Engineer: The target is a GIY-YIG nuclease family protein from Bradyrhizobium.

Target sequence: MPPYHQRDLQRQSEVPGPLVYLISTDNPEFVKIGFTTRLEGRLKSLQTASHVEPTVHLTIPGTVSLERELHRRFEAARYNREWFRLTEEIKTFIAAEGRG

Starting nanobody, numbered sequentially: EVKLVESGGGLVQPGGSLRLSCAASGSLSSLYEVGWYRQTPGKQRDLVADITDYGDTDYGDSVKGRFTISRDNTKNTVYLQMNSLKPEDTAVYYCYGMDTYGTEYWGQGTQVTVSS

Predicted starting complex, target first:
């Protein structure tokens, strides 16, 4: 039986390129729906601005087209700019995409 | 394709103000995110400020409260207002943009020197 340590890839298979994220910071009732090509840098910026470690609810490979589609879909929940109230509709979406 | 050209750099005394401009040769509205990074010799480029097409802004810790980024898509220009300048703000400032596909565009840089 082979040892498992050779199967623990450290960072070589990371999701490339552009993605859409749904992230909460200091107020868990709100979620930011945004786009980035550098998730690690985006998380650092969000942590700096809020002074808390961000909660990543979901990341989806995609471009700004997907991000704008989600903004339109969840418009009724928009708080301002890219921030939305974390409604049951959005929670349902997060759960559905996370299973997929 | 977008080309970014910075202007407004120069020499300024500590406590002074400076306004940087970045002119886009293509349509600025095709860029999801635009902003400014800065670099001192021997260091990596650090975020100064960025702004999305929704108007969300981020600032580096060391400039928050002193610098303000703005974006005018009708004039194809990004601005950085820099107030209360310190010697530590001395760097080459680069205009940066990212289009809706994630392609990055960088300007050539403009020198800002804060010295008495």
């Amino acid at each position: 039986m082979p040892p498992y340590h050779q199967r623990d890839l450290q960072r070589q298979s990371e999701v490339p390129g552009p993605l859409v994220y749904l992230i909460s910071t200091d107020n868990p009732e709100f979620v930011k729906i945004g786009f980035t090509t550098r998730l690690e840098g985006r998380l650092k910026s969000l942590q700096t601005a809020s002074h808390v470690e961000p909660t990543v609810h979901l990341t989806i490979p995609g471009t700004v087209s997907l991000e704008r589609e989600l903004h339109r879909r969840f418009e009724a929940a928009r708080y301002n700019r890219e921030w939305f109230r974390l409604t049951e509709e959005i929670k349902t979406f997060i759960a559905a995409e996370g299973r997929g | 394709e977008v080309k970014l050209v910075e202007s407004g750099g120069g020499l300024v005394q500590p406590g002074g103000s400076l306004r940087l401009s970045c002119a886009a040769s293509g349509s600025l509205s095709s860029l999801y995110e635009v902003g400014w990074y800065r670099q001192t010799p021997g260091k990596q480029r650090d975020l100064v400020a960025d702004i999305t097409d929704y108007g969300d802004t981020d600032y580096g810790d060391s400039v928050k409260g002193r610098f303000t980024i703005s974006r005018d898509n009708t004039k194809n220009t990004v601005y950085l207002q820099m107030n209360s300048l310190k010697p530590e703000d001395t760097a080459v400032y680069y205009c940066y943009g990212m289009d809706t596909y994630g392609t990055e565009y960088w300007g050539q840089g403009t020198q800002v020197t804060v010295s008495s």

Analyst: All structures and outcomes here are computed, not measured.

Engineer: The first trial is Tyr32Ile+Tyr101Ser. In the binder's CDR1, Tyr32 packs against target Phe35 and Val64 and hydrogen-bonds to Glu82 and the Phe35 backbone. Tyr101, in CDR3, grazes target Pro18 and Phe35. Does complementarity improve?

Analyst: No, predicted binding worsens, and no reliable pose emerges. Isoleucine lacks tyrosine's ring and hydroxyl, which may matter, though either mutation could be responsible.

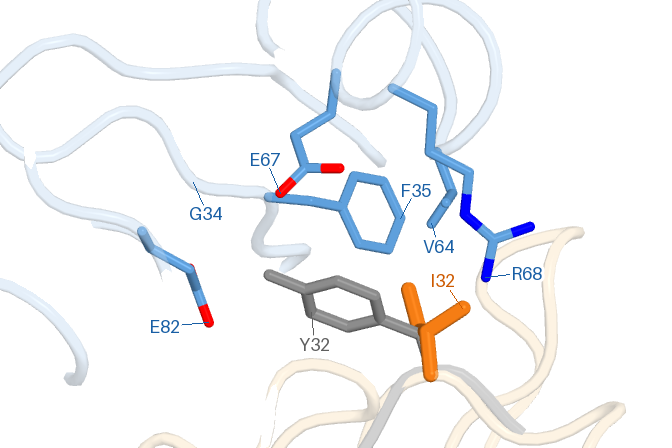
Tyr32Ile overlaid on the reference pose near Phe35, Val64 and Glu82, with the old side chain gray, the new one orange and target residues blue. Here and below, any dashes link polar atoms that lie close in one sampled model; the text goes by what most predictions agree on, which may be fewer bonds.

Engineer: CDR2's Tyr54 packs against target Glu67, His71 and Glu82, hydrogen-bonding to the first two. CDR3's Asp99 skims target Phe35. What happens with Tyr54Phe+Asp99Arg?

Analyst: Binding probably deteriorates, and the model cannot place the binder confidently. Losing the hydroxyl could cost hydrogen bonds, but the charge reversal might also hurt.

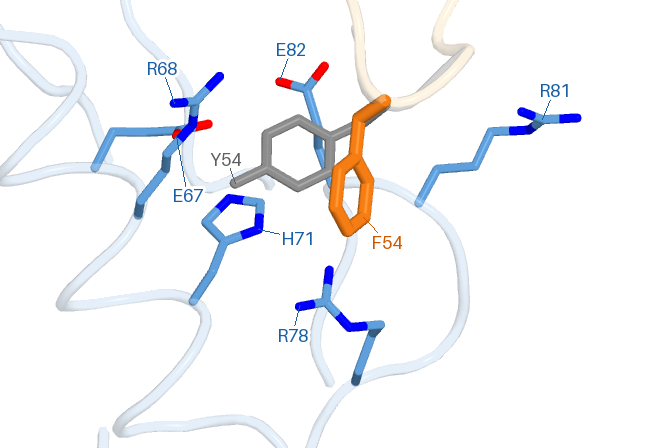
Tyr54Phe overlaid on the reference pose near target Glu67, His71 and Glu82.

Engineer: CDR2's Gly55 makes a backbone hydrogen bond to target Arg81, and CDR3's Thr100 makes one to Val64 while packing against it. How would Gly55Ser+Thr100Glu compare?

Analyst: Predicted affinity is comparable, so the reference stays. Those contacts persist, plausibly because backbone bonds need no particular side chain. Binder Tyr32 gains packing against target Glu67, while Tyr54 loses touch with it.

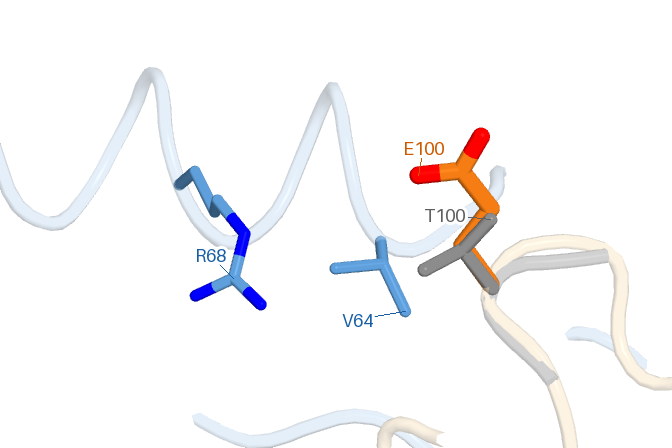
Thr100Glu beside target Val64 and Arg68.

Engineer: CDR1's Glu33 forms a salt bridge with target Arg42. CDR2's Asp56 lies against target Arg81 and the like-charged Glu82, bonding to the latter's backbone. What is expected of Glu33Trp+Asp56Gln?

Analyst: Probably diminished binding, with the pose uncertain. Glutamine should ease the repulsion, but tryptophan cannot replace the salt bridge, which may cost more.

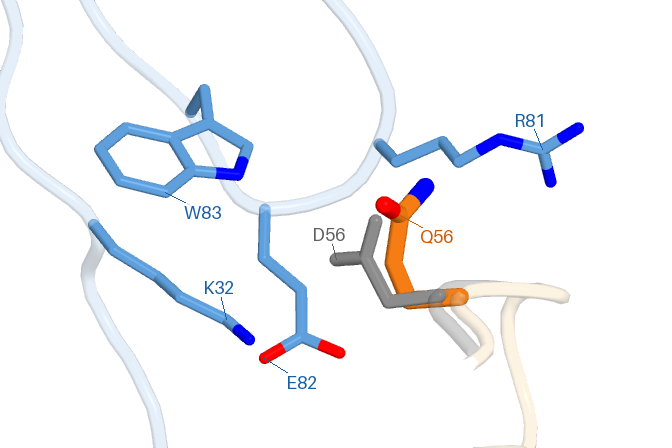
Asp56Gln overlaid on the reference pose near target Lys32, Arg81 and Glu82.

Engineer: In CDR2, Thr52 packs and hydrogen-bonds with target Glu82, and Asp58 pairs with Arg42. Does Thr52Ile+Asp58Arg improve the fit?

Analyst: No, predicted binding worsens, without a dependable pose. Isoleucine removes a hydroxyl and arginine would face another arginine; either could be costly.

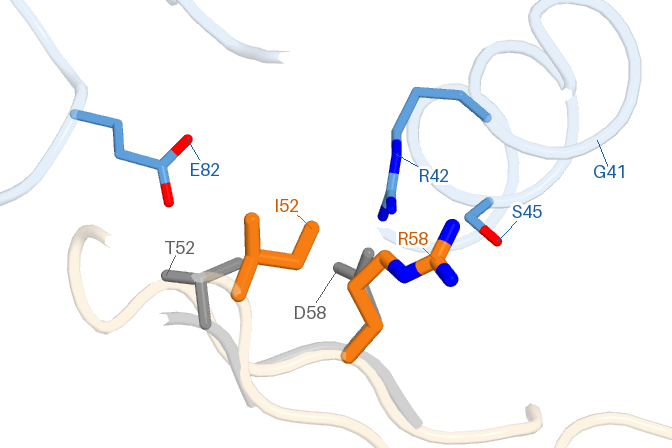
Thr52Ile+Asp58Arg overlaid on the reference pose near target Arg42 and Glu82.

Engineer: What happens with Glu33Leu+Tyr54Ala, replacing the partner of target Arg42 and the ring against Glu67 and His71?

Analyst: Binding probably deteriorates, and the binder's placement is unresolved. Losing both a charge pair and a broad packing surface is a plausible cause.

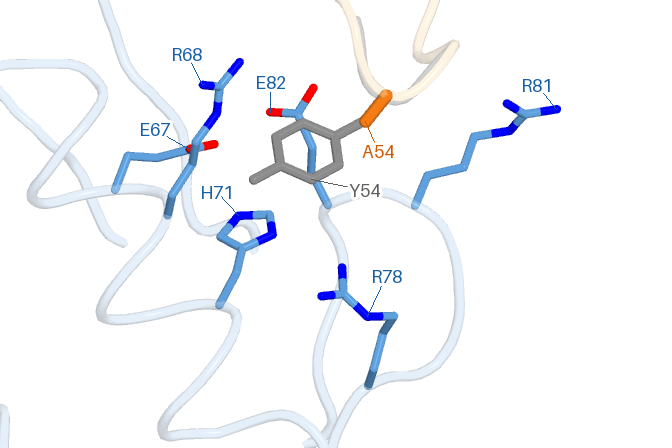
Tyr54Ala overlaid on the reference pose near target Glu67, His71 and Glu82.

Engineer: CDR2's Asp53 forms a salt bridge with target Arg68. Imagine Asp53Glu+Tyr54Trp, which also changes that ring against Glu67 and His71. How would affinity compare?

Analyst: It is predicted to be higher, making this the reference. Glu53 keeps the bridge, despite nearing target Glu67. Trp54 hydrogen-bonds to Glu67 and packs against Glu67, Arg68, His71 and Glu82, though the bonds to His71 and Arg81 go. Binder Tyr32 also packs against Glu67. The larger ring may cover this helix better, but neither mutation is isolated.

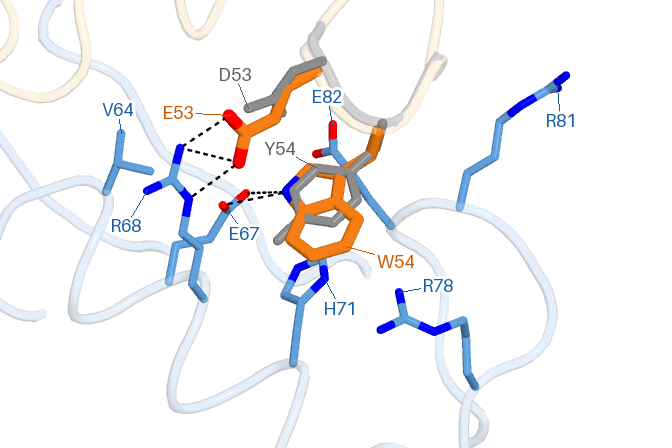
Asp53Glu+Tyr54Trp beside target Glu67, Arg68, His71 and Glu82.

Engineer: CDR2's Tyr59 has no steady contact, and CDR3's Gly102 just brushes target Phe35 and Thr37. What is expected of Tyr59Met+Gly102Ser?

Analyst: Probably greatly diminished binding, with no trustworthy pose. Such faint contacts don't explain it; perhaps the loop needs glycine's flexibility.

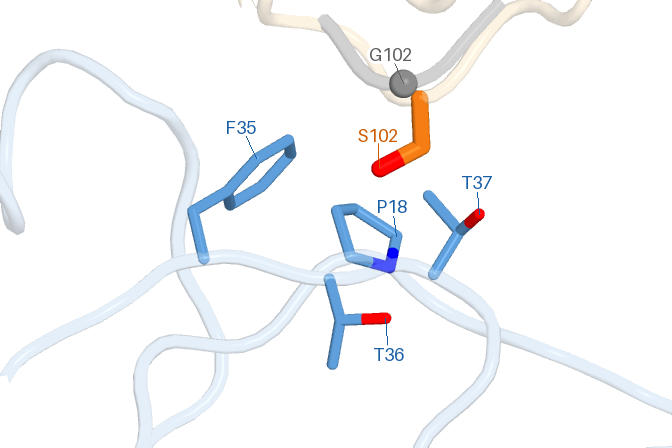
Gly102Ser overlaid on the reference pose near target Phe35 and Thr37.

Engineer: Trp54 covers target Glu67, Arg68 and His71, and Thr100 holds Val64. Does Trp54Glu+Thr100Glu improve complementarity?

Analyst: No, predicted binding worsens. Glu54 gains a salt bridge to target Arg78, and Glu100 one to Arg68 while retaining Val64. The ring's packing disappears, however, and the new charge pairs apparently cannot compensate.

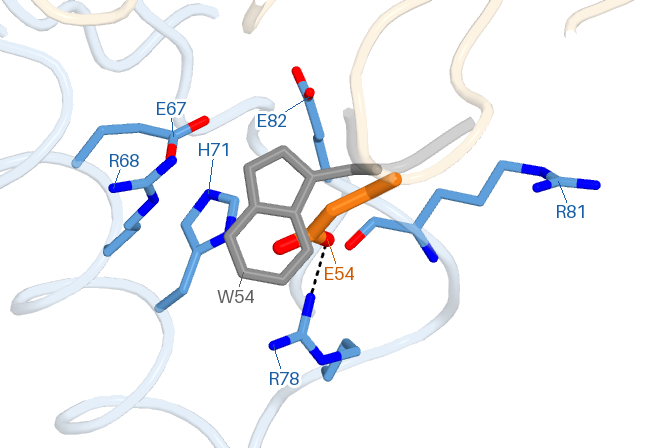
Trp54Glu beside target Glu67, His71 and Arg78.

Engineer: What happens when those same contacts are changed by Trp54Asn+Thr100Leu?

Analyst: Binding probably deteriorates. Asn54 hydrogen-bonds to target Glu67 and Glu82 but packs only against Glu82. Leu100 retains Val64 and adds Arg68. Both this and the previous trial preserve position 100's contacts, so the missing ring is the likelier cause.

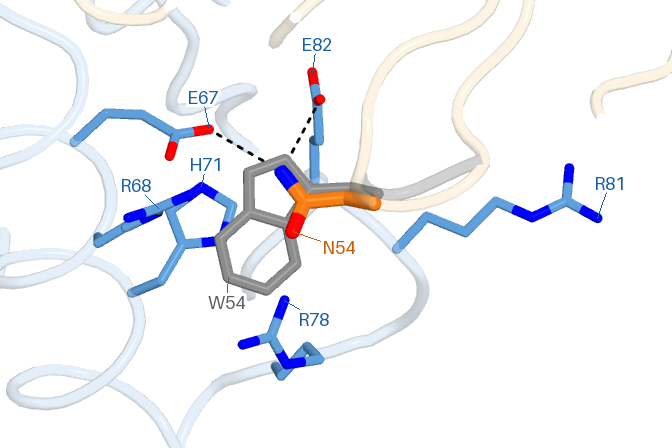
Trp54Asn beside target Glu67, His71 and Glu82.

Engineer: CDR3's Met98 rests on target Phe35 and Thr37, while Tyr101 grazes Pro18, Phe35 and Thr63. How would Met98Leu+Tyr101Val compare?

Analyst: Predicted affinity is higher, and both mutations join the reference. Leu98 packs only against Phe35, and Val101 keeps the same light contacts. Elsewhere, binder Trp54 gains packing against target Arg81, and Asp56 a hydrogen bond to Trp83. The local contacts don't explain the gain; compact side chains may let the binder settle differently.

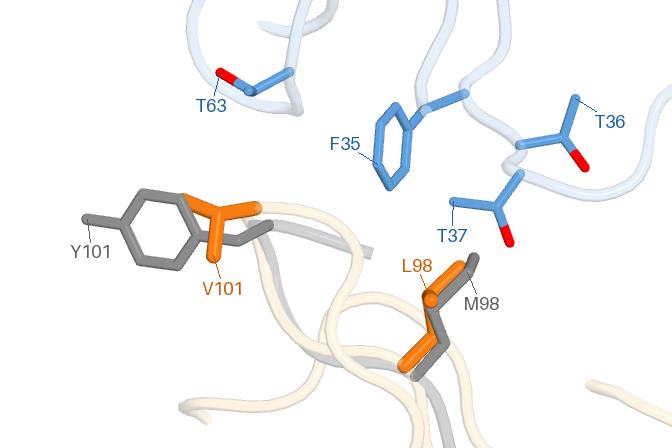
Met98Leu+Tyr101Val beside target Phe35, Thr37 and Thr63.

Engineer: Tyr32 now packs against target Phe35, Val64 and Glu67, hydrogen-bonding to Glu67 and the Phe35 backbone. Val101 remains peripheral. What is expected of Tyr32Arg+Val101Ala?

Analyst: Probably much weaker binding, and no pose is convincing. Arginine could pair with Glu67, but may suit the nonpolar patch poorly. Alanine's share is unknown.

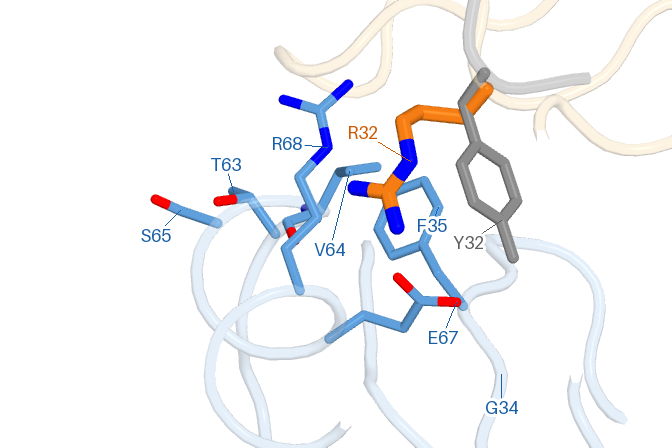
Tyr32Arg overlaid on the reference pose near target Phe35, Val64 and Glu67.

Engineer: Asp58 now bridges to target Lys32 and Arg42, and Tyr59 skims Thr48. Does Asp58His+Tyr59Trp improve the fit?

Analyst: Yes, predicted binding improves greatly, and this becomes the reference. His58 gives up the salt bridges but hydrogen-bonds to Lys32 and packs against both residues. Trp59 only brushes target Ser45 and Thr48, while framework Asp61 gains a hydrogen bond to Thr48. A largely neutral ring may suit those long basic side chains, though tryptophan could contribute too.

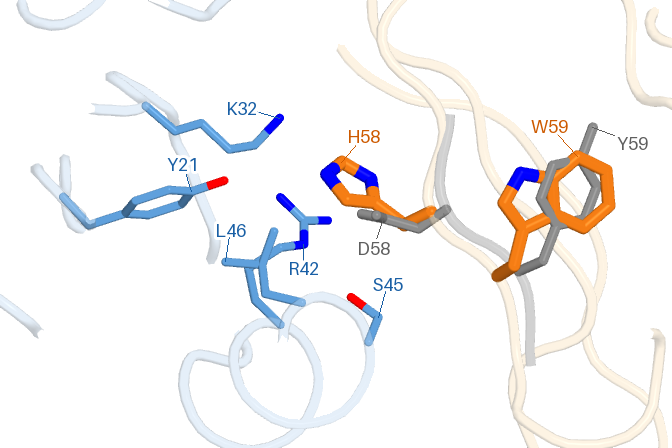
Asp58His+Tyr59Trp beside target Lys32, Arg42 and Ser45.

Engineer: Gly55 bonds to target Arg81 through its backbone, and CDR3's Tyr96 grazes Arg38. What happens with Gly55Glu+Tyr96Phe?

Analyst: Binding probably stays level, and the reference stands. Both contacts survive, and binder Leu98 adds packing against target Thr37. Neither the added acid nor the lost hydroxyl seems to matter much.

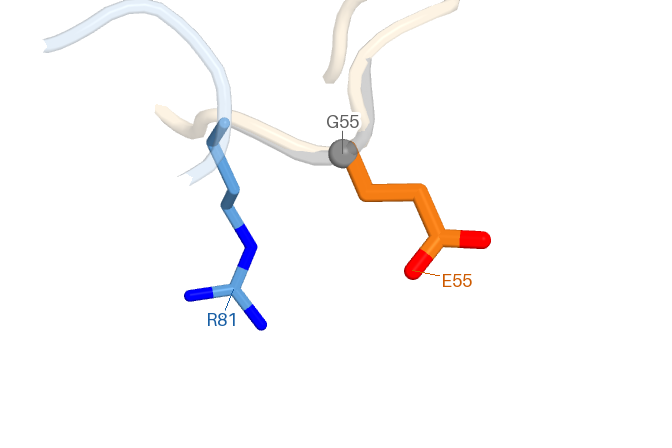
Gly55Glu beside target Arg81.

Engineer: Imagine Tyr32Glu+Thr100Tyr, changing two residues that pack against target Val64, with Tyr32 also holding Phe35 and Glu67. How would affinity compare?

Analyst: It is predicted to be far lower, with no credible pose. Glutamate would lose the ring's packing and approach the like-charged Glu67, while tyrosine might crowd position 100.

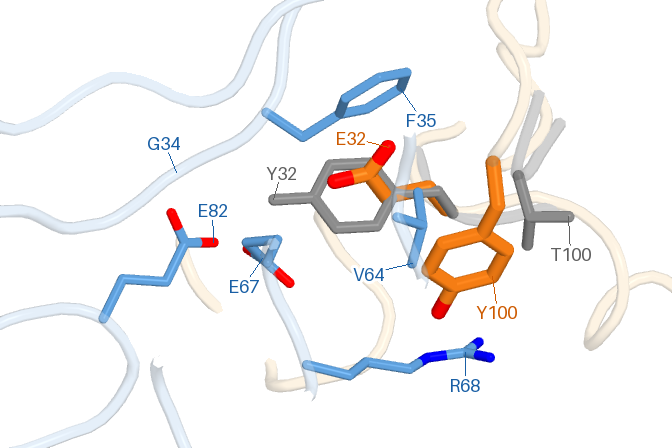
Tyr32Glu+Thr100Tyr overlaid on the reference pose near target Phe35, Val64 and Glu67.

Engineer: Thr52 still hydrogen-bonds to target Glu82, and Tyr96 lightly touches Arg38. What is expected of Thr52Tyr+Tyr96Asp?

Analyst: Probably sharply diminished binding, and the arrangement is uncertain. Tyrosine may be too bulky at 52, or losing the ring at 96 may unsettle the nanobody.

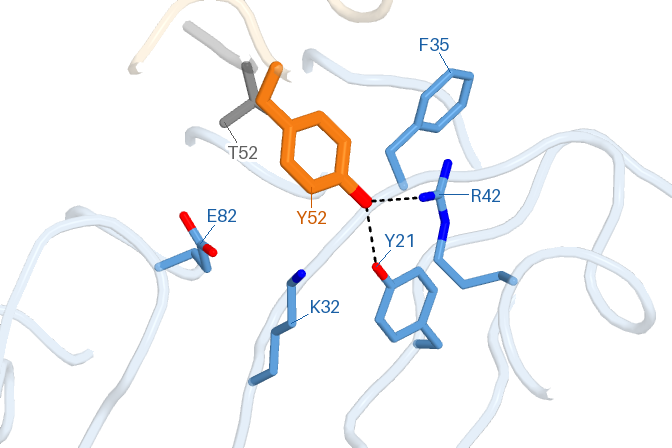
Thr52Tyr near target Lys32, Phe35, Arg42 and Glu82.

Engineer: Which design is best overall?

Analyst: The one carrying Asp53Glu+Tyr54Trp+Asp58His+Tyr59Trp+Met98Leu+Tyr101Val. It has a confidently modelled interface and is predicted to bind far better than the start.

Final sequence: EVKLVESGGGLVQPGGSLRLSCAASGSLSSLYEVGWYRQTPGKQRDLVADITEWGDTHWGDSVKGRFTISRDNTKNTVYLQMNSLKPEDTAVYYCYGLDTVGTEYWGQGTQVTVSS

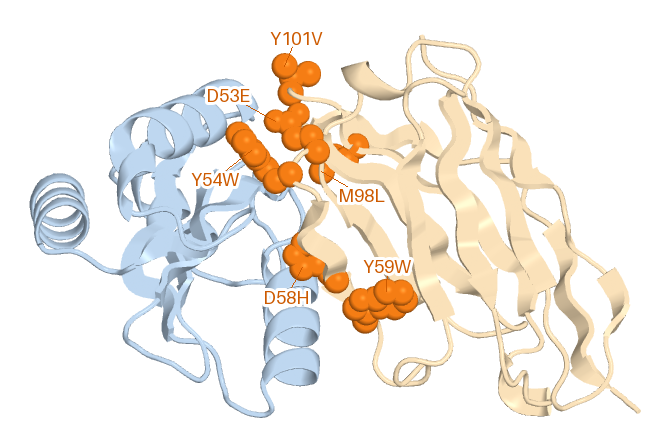
The final complex, with the target pale blue, the binder pale orange and side chains that differ from the start as orange spheres.

Engineer: What does this target want from a binder?

Analyst: The predictions favor aromatic packing backed by hydrogen bonds: binder Tyr32 against target Phe35, Val64 and Glu67, Trp54 across Glu67, Arg68 and His71, and His58 against Lys32 and Arg42, with Trp59 alongside. They favor small, polar Thr52 at target Glu82, and compact, nonpolar Leu98 and Val101 at Phe35 and Thr63.

Binder acids meet the target's basic residues: Glu33 and Asp50 pair with Arg42, Glu53 with Arg68, Asp56 with Lys32, and Glu104 with Arg38. Positions 55 and 100 bond through their backbones and appear more tolerant.

Since every mutation comes paired, individual effects remain inferences. Still, the predictions argue against replacing Tyr32, Glu33, Thr52 or Gly102, placing arginine at 58, or trading the ring at 54 for a smaller side chain, even one that adds a salt bridge.